# Substitutions in a nanobody directed at a bacterial DUF1540 protein

The target was a bacterial DUF1540 domain-containing protein.

Target sequence: MAQTMPKIKVCDVTDCAYNNEKICHAMAITVGDSHPTCDTFTNSSQKAGVSEITGGVGACKVDSCKFNQSLECSAPDIQVTIHKDHACCKTFTER

Starting nanobody, numbered sequentially along the chain: EVQLVESGGGLVQPGGSLRLSCAASGFTLDNYTTAWYRQAPGKGRELVAGIFPYGYKFVADSVKGRFTISRDNAKNTLYLQMNSLRPEDTAVYYCAADIREGKYGPPIVHWGQGTLVTVSS

Modelled complex:
């Protein structure tokens, strides 16, 4: 069953190829399994993604997040930030 | 060589239906995020619907309940079933795939040529 994808309101990880002026231009991101890392992060000098759009959360594998409902994020939007040298979902909230 | 070829566009009356197809070659669709975008005259491209590698689907609010995205992995083809079409659905519809080449190269979004959908009396 299809549903609305929560948008990435801001991404602080400016090293990411998908990041332009703190906007994520990936078609969608995947948030990792045991830690809420952005698995889509790519460190490249070449810009990637679709410049006309702001990306969203395609899947979240972090079962411990209260917003995770069967791989789908139920938050209205999310933020991505640098945490311990990784790109991480700041919106993550433990159940 | 990565190729995406859209088909199924045309002229249809309001309330009508169309099924768009996107035949992919040079890669396997189910390994990548794939989506339908559309671009109306004078506007930017907007996401219509997409499928992620884990099979999760999403649809834009503006077409929710009217459009259905699907994928036939045996035919390596992405579909968009469009029902209850409205004049505001008039646009060129594009198939897109975000493909990563190797571990060290940047990901590249590949686009089809587009197929025109016109909804008019």
């Amino acid at each position: 069953m299809a549903q609305t994808m929560p948008k990435i309101k801001v991404c602080d990880v400016t090293d990411c190829a998908y990041n332009n002026e703190k906007i994520c231009h990936a078609m969608a991101i995947t948030v990792g399994d045991s830690h809420p890392t952005c698995d889509t992060f790519t460190n490249s000098s070449q810009k990637a993604g679709v410049s006309e759009i702001t990306g969203g959360v395609g899947a979240c594998k972090v079962d411990s997040c209260k917003f995770n409902q069967s791989l789908e994020c139920s938050a209205p939007d999310i933020q991505v930030t640098i945490h311990k040298d990784h790109a991480c979902c700041k919106t993550f909230t433990e159940r | 060589e990565v190729q995406l070829v859209e088909s199924g566009g045309g002229l249809v009356q309001p309330g009508g239906s169309l099924r768009l197809s996107c035949a992919a070659s040079g890669f396997t669709l189910d390994n990548y995020t794939t989506a339908w975008y559309r671009q109306a005259p004078g506007k930017g491209r907007e996401l219509v619907a997409g499928i992620f590698p884990y099979g999760y689907k999403f649809v834009a609010d503006s077409v929710k309940g009217r459009f259905t995205i699907s994928r036939d992995n045996a035919k390596n083809t992405l579909y968009l079933q469009m029902n209850s079409l409205r004049p505001e659905d008039t646009a060129v519809y594009y198939c897109a795939a975000d493909i990563r080449e190797g571990k060290y190269g940047p990901p590249i979004v590949h686009w089809g040529q587009g197929t025109l959908v016109t909804v008019s009396s």

All structures and binding effects described here were predicted computationally, not measured.

## Phenylalanine 52 to tyrosine

Changing the binder's phenylalanine 52 to tyrosine left predicted binding essentially unchanged. This CDR2 ring still lay against target Ala28 and Gly58, and gained a hydrogen bond to the Gly58 backbone. That bond may only have repaid the cost of desolvating the hydroxyl. The starting sequence remained the working design.

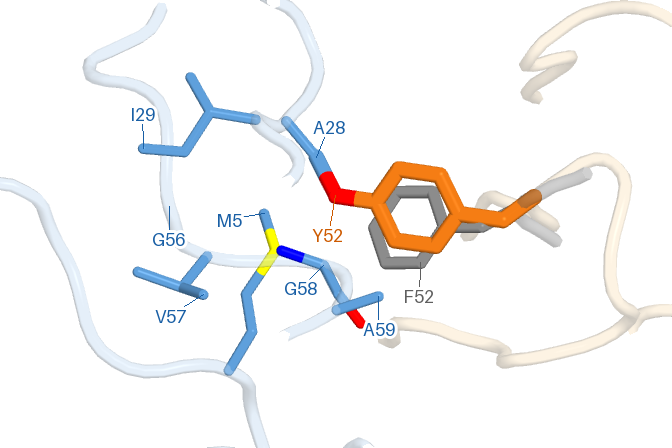
Phenylalanine 52 (gray) to tyrosine (orange), with target residues including Ala28 and Gly58 in blue. Each close-up shows one of several predicted models, with close polar atoms joined by dashes; the text follows the consensus of the predictions, so the two can differ.

## Phenylalanine 58 to methionine and aspartate 98 to glycine

A variant combining phenylalanine 58 to methionine with aspartate 98 to glycine ranked worse. Phe58 in CDR2 had touched target Met5, and Asp98 in CDR3 had hydrogen-bonded to target Tyr18. The variant could not be placed reliably, and neither substitution could be blamed individually.

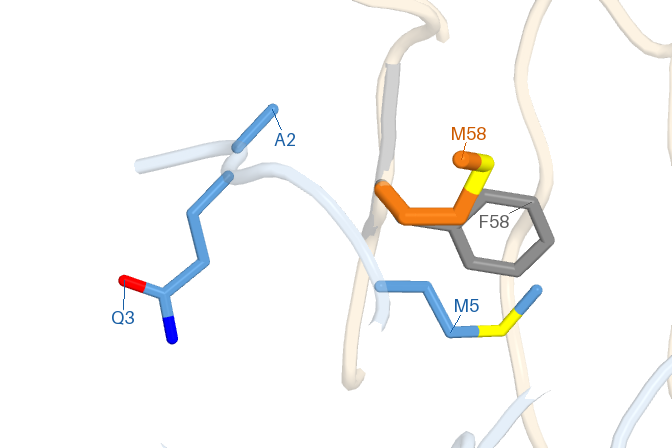
Phenylalanine 58 to methionine, overlaid on the earlier pose beside target Ala2, Gln3 and Met5.

## Aspartate 98 to threonine

Aspartate 98 to threonine was predicted to be deleterious. No dependable pose emerged, but the shorter, neutral threonine was plausibly a poor replacement for the carboxylate that accepted a hydrogen bond from target Tyr18.

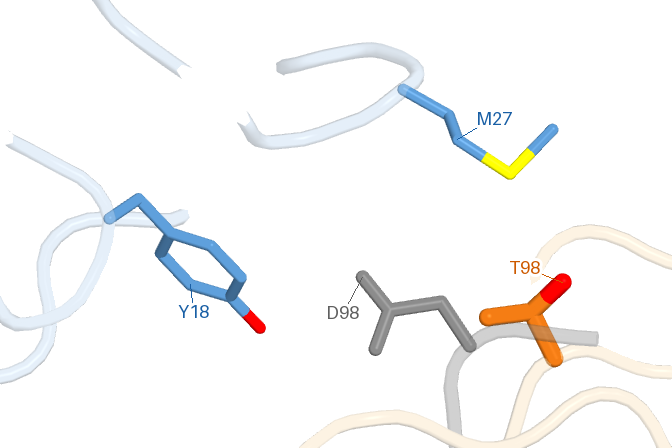
Aspartate 98 to threonine, with target Tyr18 and Met27.

## Phenylalanine 58 to threonine and proline 107 to isoleucine

Together, phenylalanine 58 to threonine and proline 107 to isoleucine reduced predicted binding. The pair removed an aromatic ring beside target Met5 and a rigid CDR3 residue nestled against target Tyr18, Thr42 and Ala48. Either loss could have mattered, and the new geometry was uncertain.

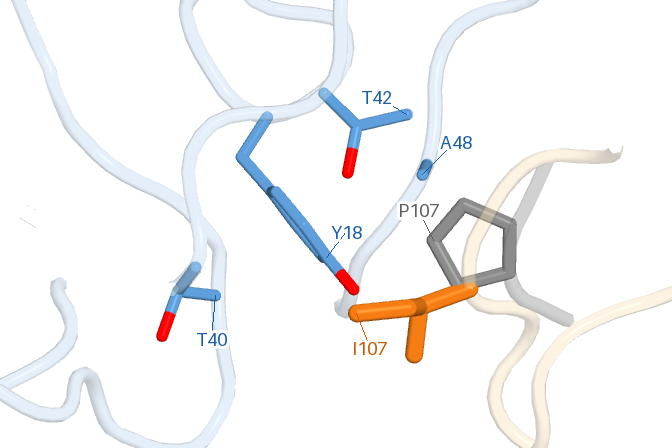
Proline 107 to isoleucine, overlaid on the earlier pose near target Tyr18, Thr42 and Ala48.

## Threonine 33 to asparagine

With threonine 33 to asparagine, the modelled interaction became much stronger. This CDR1 position kept its contact with target Met27 and gained a hydrogen bond to the backbone of target Ala28, which the longer amide side chain probably reached more easily. Nearby, target Met27 gained binder Phe52 as a partner and lost binder Val109. The variant became the working design.

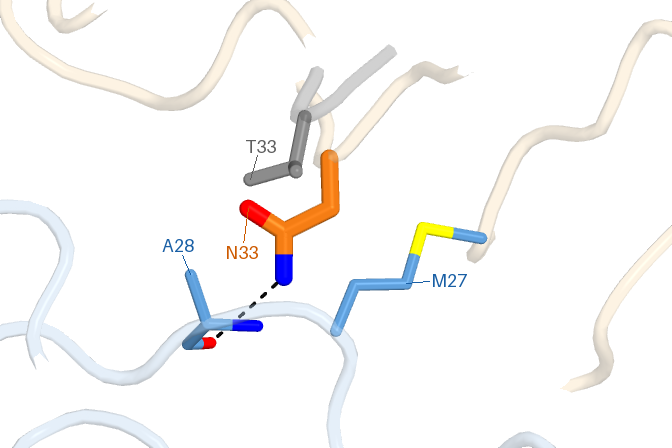
Threonine 33 to asparagine, with target Met27 and Ala28.

## Valine 109 to glutamine

Valine 109 to glutamine ranked far worse. The CDR3 valine had rested against target Gly49 and Val50, a nonpolar surface likely to suit a compact hydrocarbon better than a flexible amide. The glutamine's own contacts could not be assigned with confidence.

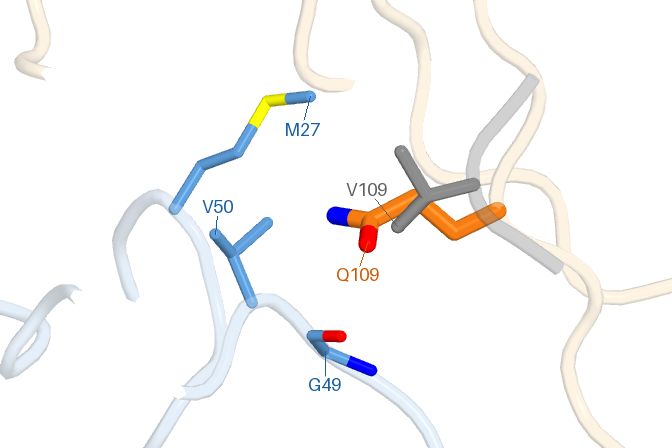
Valine 109 to glutamine, with target Met27, Gly49 and Val50.

## Proline 53 to glutamate and isoleucine 99 to valine

Pairing proline 53 to glutamate with isoleucine 99 to valine greatly improved predicted binding. In CDR2, Pro53 had only grazed target Thr30 and Ala59, whereas Glu53 hydrogen-bonded to Thr30. Binder Tyr37, Tyr56 and Asp98 also gained contacts with target Ile53, Ala59 and Met27, respectively. Position 99 in CDR3 made no consistent contact before or after, although this variant alone could not separate the two effects. Both substitutions were carried forward.

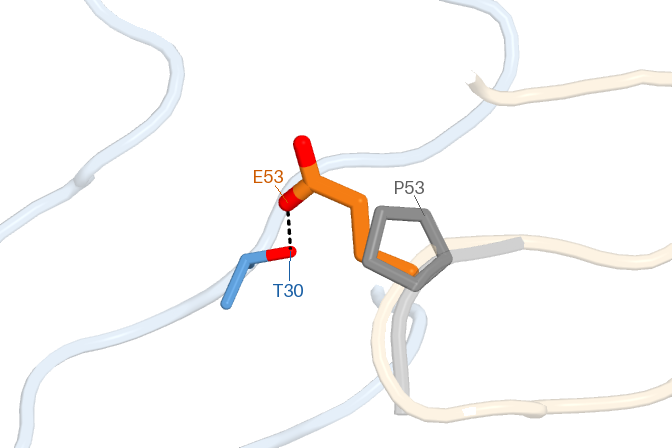
Proline 53 to glutamate, with target Thr30.

## Tyrosine 54 to aspartate

Changing tyrosine 54 to aspartate made the modelled interaction much weaker. The CDR2 tyrosine had covered target Thr30, Ala59 and Lys61 while hydrogen-bonding to the lysine. Aspartate formed a hydrogen bond to Thr30 and a salt bridge with Lys61, but these apparently could not replace the ring's broad packing.

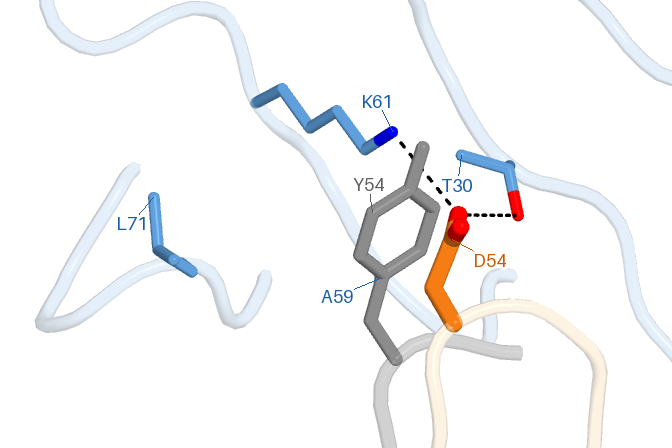
Tyrosine 54 to aspartate, with target Thr30, Ala59 and Lys61.

## Glycine 102 to arginine

Glycine 102 to arginine was predicted to be neutral and was not retained. Neither residue engaged the target consistently, which probably explained why this CDR3 position tolerated added bulk and charge.

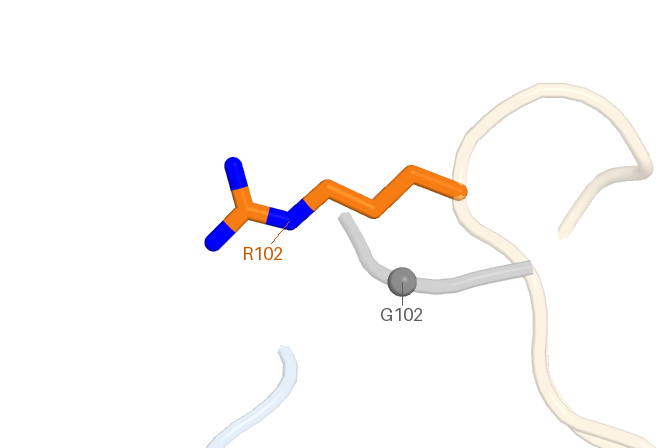
Glycine 102 to arginine, with the earlier binder overlaid on the new pose and no target residue close enough to draw.

## Tyrosine 54 to arginine

Tyrosine 54 to arginine sharply reduced predicted binding. The ring's contacts disappeared, and a positive charge now sat near target Lys61. Repulsion may have contributed, but since aspartate had also fared badly, lost aromatic packing was the likelier common cause.

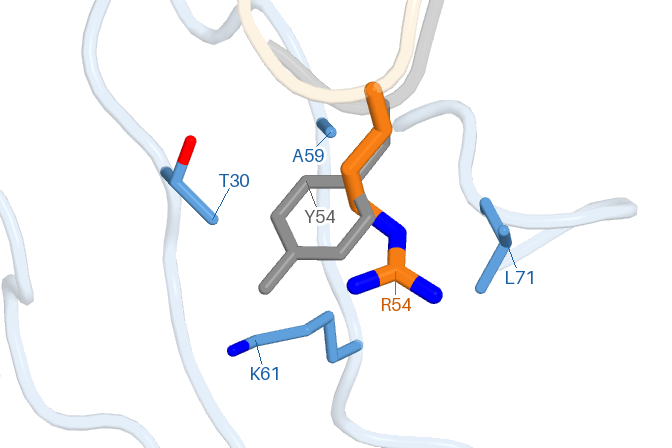
Tyrosine 54 to arginine, with target Thr30, Ala59 and Lys61.

## Glutamate 53 to proline

Reverting glutamate 53 to proline ranked far worse. The hydrogen bond to target Thr30 vanished, along with the contacts that binder Tyr37, Tyr56 and Asp98 had gained. Because Val99 stayed in place, this variant pointed to Glu53 as the main source of the earlier paired improvement.

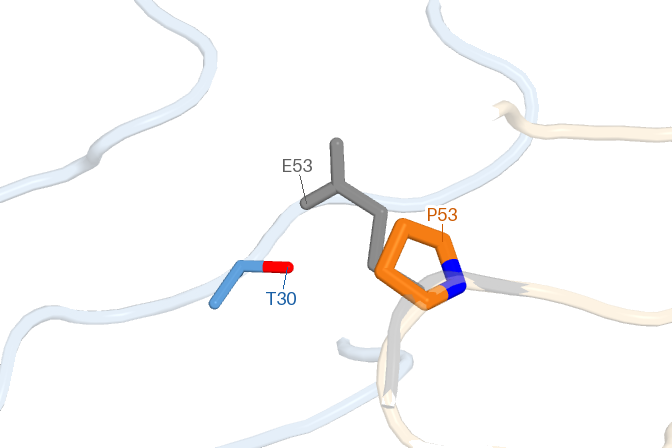
Glutamate 53 to proline, with target Thr30.

## Arginine 100 to asparagine and proline 107 to isoleucine

The combination of arginine 100 to asparagine and proline 107 to isoleucine was predicted to be strongly deleterious. Arg100 in CDR3 had hydrogen-bonded to target Thr42 and the Thr40 backbone, next to the patch occupied by binder Pro107. The variant's placement was unreliable. Both variants containing Ile107 had ranked lower, but neither tested it alone.

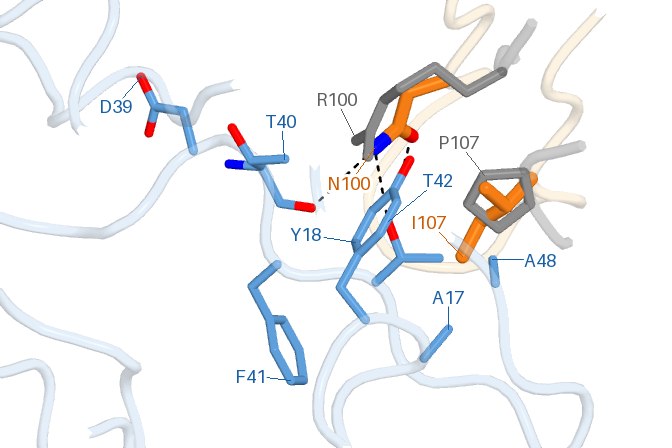
Arginine 100 to asparagine and proline 107 to isoleucine, with target Tyr18, Thr40, Thr42 and Ala48.

## Valine 109 to tyrosine

After valine 109 was changed to tyrosine, predicted binding was greatly reduced. No trustworthy pose was obtained, but the space beside target Gly49 and Val50 may have been too tight for tyrosine, as perhaps it had been for glutamine.

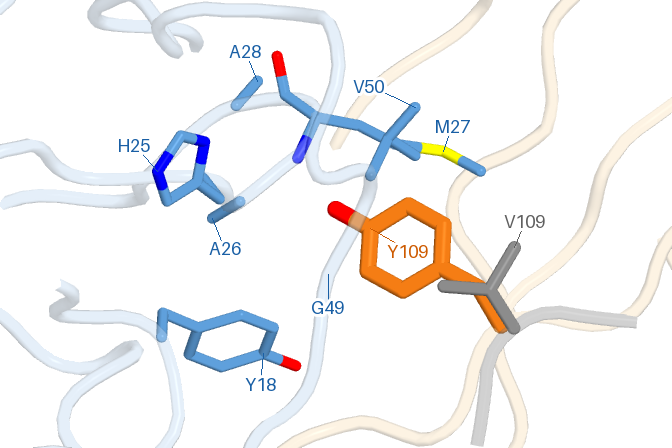
Valine 109 to tyrosine, overlaid on the earlier pose near target Met27, Gly49 and Val50.

## Phenylalanine 58 to tyrosine and valine 109 to proline

Introducing phenylalanine 58 to tyrosine alongside valine 109 to proline made the modelled interaction far weaker. The fate of their contacts, with target Met5 and with target Gly49 and Val50 respectively, was unresolved. Proline restricts the backbone and removes its amide hydrogen, so it might have distorted CDR3, but the pair did not isolate that effect.

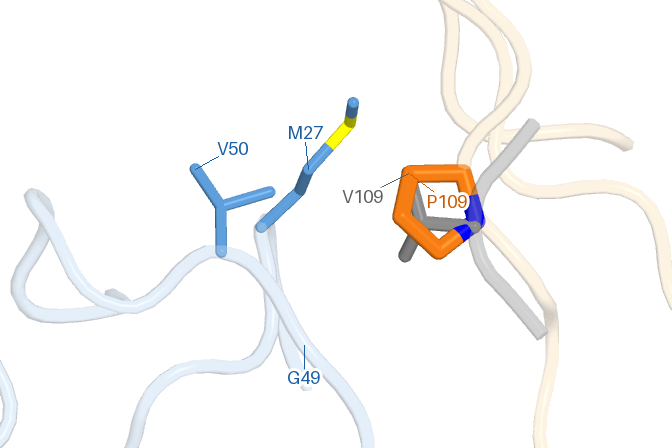
Valine 109 to proline, with target Met27, Gly49 and Val50.

## Phenylalanine 58 to tyrosine

On its own, phenylalanine 58 to tyrosine ranked better and entered the working design, implicating Pro109 in the preceding loss. The ring still met target Met5. Neighbouring binder Lys57 gained a backbone-to-backbone hydrogen bond with target Gln3, while binder Asn33 lost contact with target Met27. The hydroxyl had no evident partner, so the benefit may have been indirect.

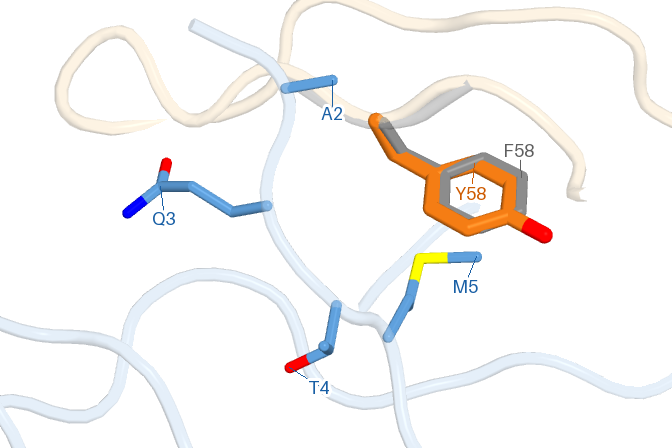
Phenylalanine 58 to tyrosine, with target Ala2, Gln3, Thr4 and Met5.

## Tyrosine 56 to leucine

Tyrosine 56 to leucine reduced predicted binding. This CDR2 tyrosine had spanned target Gln3, Thr4, Gly58, Ala59 and Glu72 and hydrogen-bonded to the Thr4 backbone. Leucine reached only target Ala59 and Leu71, and binder Tyr54 lost its hydrogen bond to target Lys61. The smaller side chain seemed unable to bridge to the target's N-terminal segment.

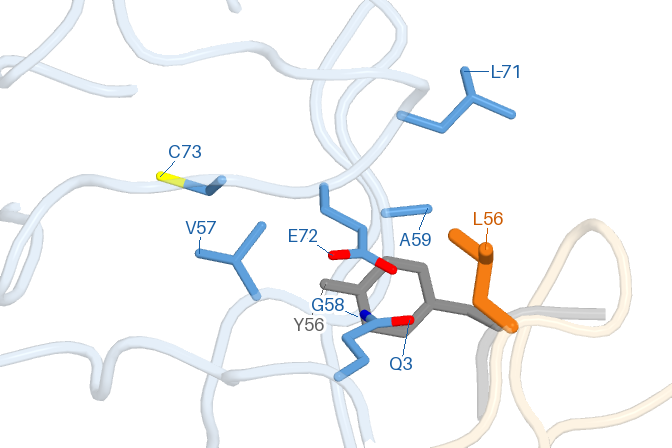
Tyrosine 56 to leucine, with target Gln3, Gly58, Ala59, Leu71 and Glu72.

## Tyrosine 54 to asparagine

The variant changing tyrosine 54 to asparagine ranked far worse. Asparagine kept only the contact with target Ala59, and binder Glu53 and Tyr56 lost their hydrogen bonds to target Thr30 and Thr4. Acidic, basic and neutral replacements had thus all ranked far lower, suggesting that the ring itself mattered.

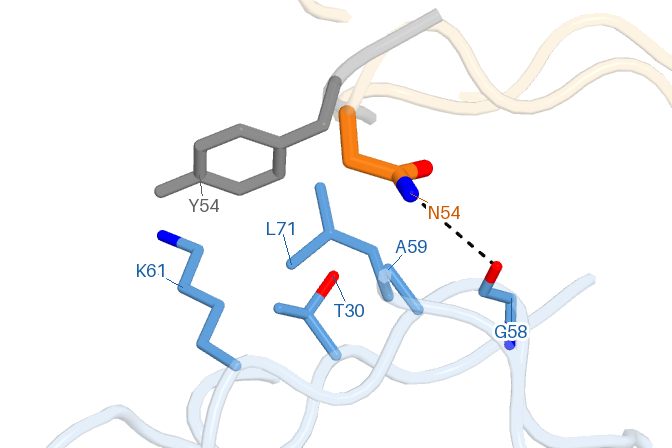
Tyrosine 54 to asparagine, with target Thr30, Ala59 and Lys61.

## The resulting design and the target's preferences

The best design carried threonine 33 to asparagine, proline 53 to glutamate, phenylalanine 58 to tyrosine and isoleucine 99 to valine. It ranked far better than the start, and its interface was predicted with confidence.

Final sequence: EVQLVESGGGLVQPGGSLRLSCAASGFTLDNYNTAWYRQAPGKGRELVAGIFEYGYKYVADSVKGRFTISRDNAKNTLYLQMNSLRPEDTAVYYCAADVREGKYGPPIVHWGQGTLVTVSS

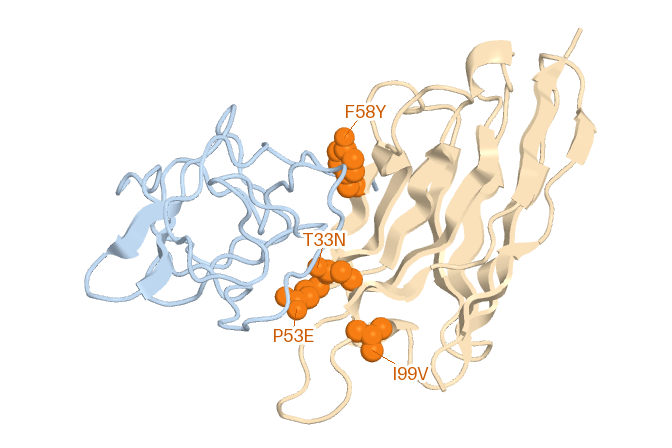
The final complex, with the target pale blue, the binder pale orange and side chains differing from the start as orange spheres.

The predictions favored a binder that met the target's loops with aromatic rings and well-placed hydrogen bonds. The largest gains came from polar side chains: Asn33 reaching the target's Ala28 backbone and Glu53 reaching its Thr30. Tyrosine was preferred at binder positions 54, 56 and 58, whereas position 52 accepted phenylalanine or tyrosine.

In CDR3, the predictions favored aspartate at 98, facing target Tyr18, and compact valine at 109, facing target Gly49 and Val50. Support for keeping binder Arg100 and Pro107 came only from paired substitutions. Framework Tyr37 and Trp111 against target Val50, and Arg45 in a salt bridge with target Glu52, also formed part of the interface but were never varied.

The models argued against trading the ring at 54 for charge or an amide, shrinking 56 to leucine, or placing a larger residue or proline at 109. Adding charge at 102, away from the target, brought no predicted benefit.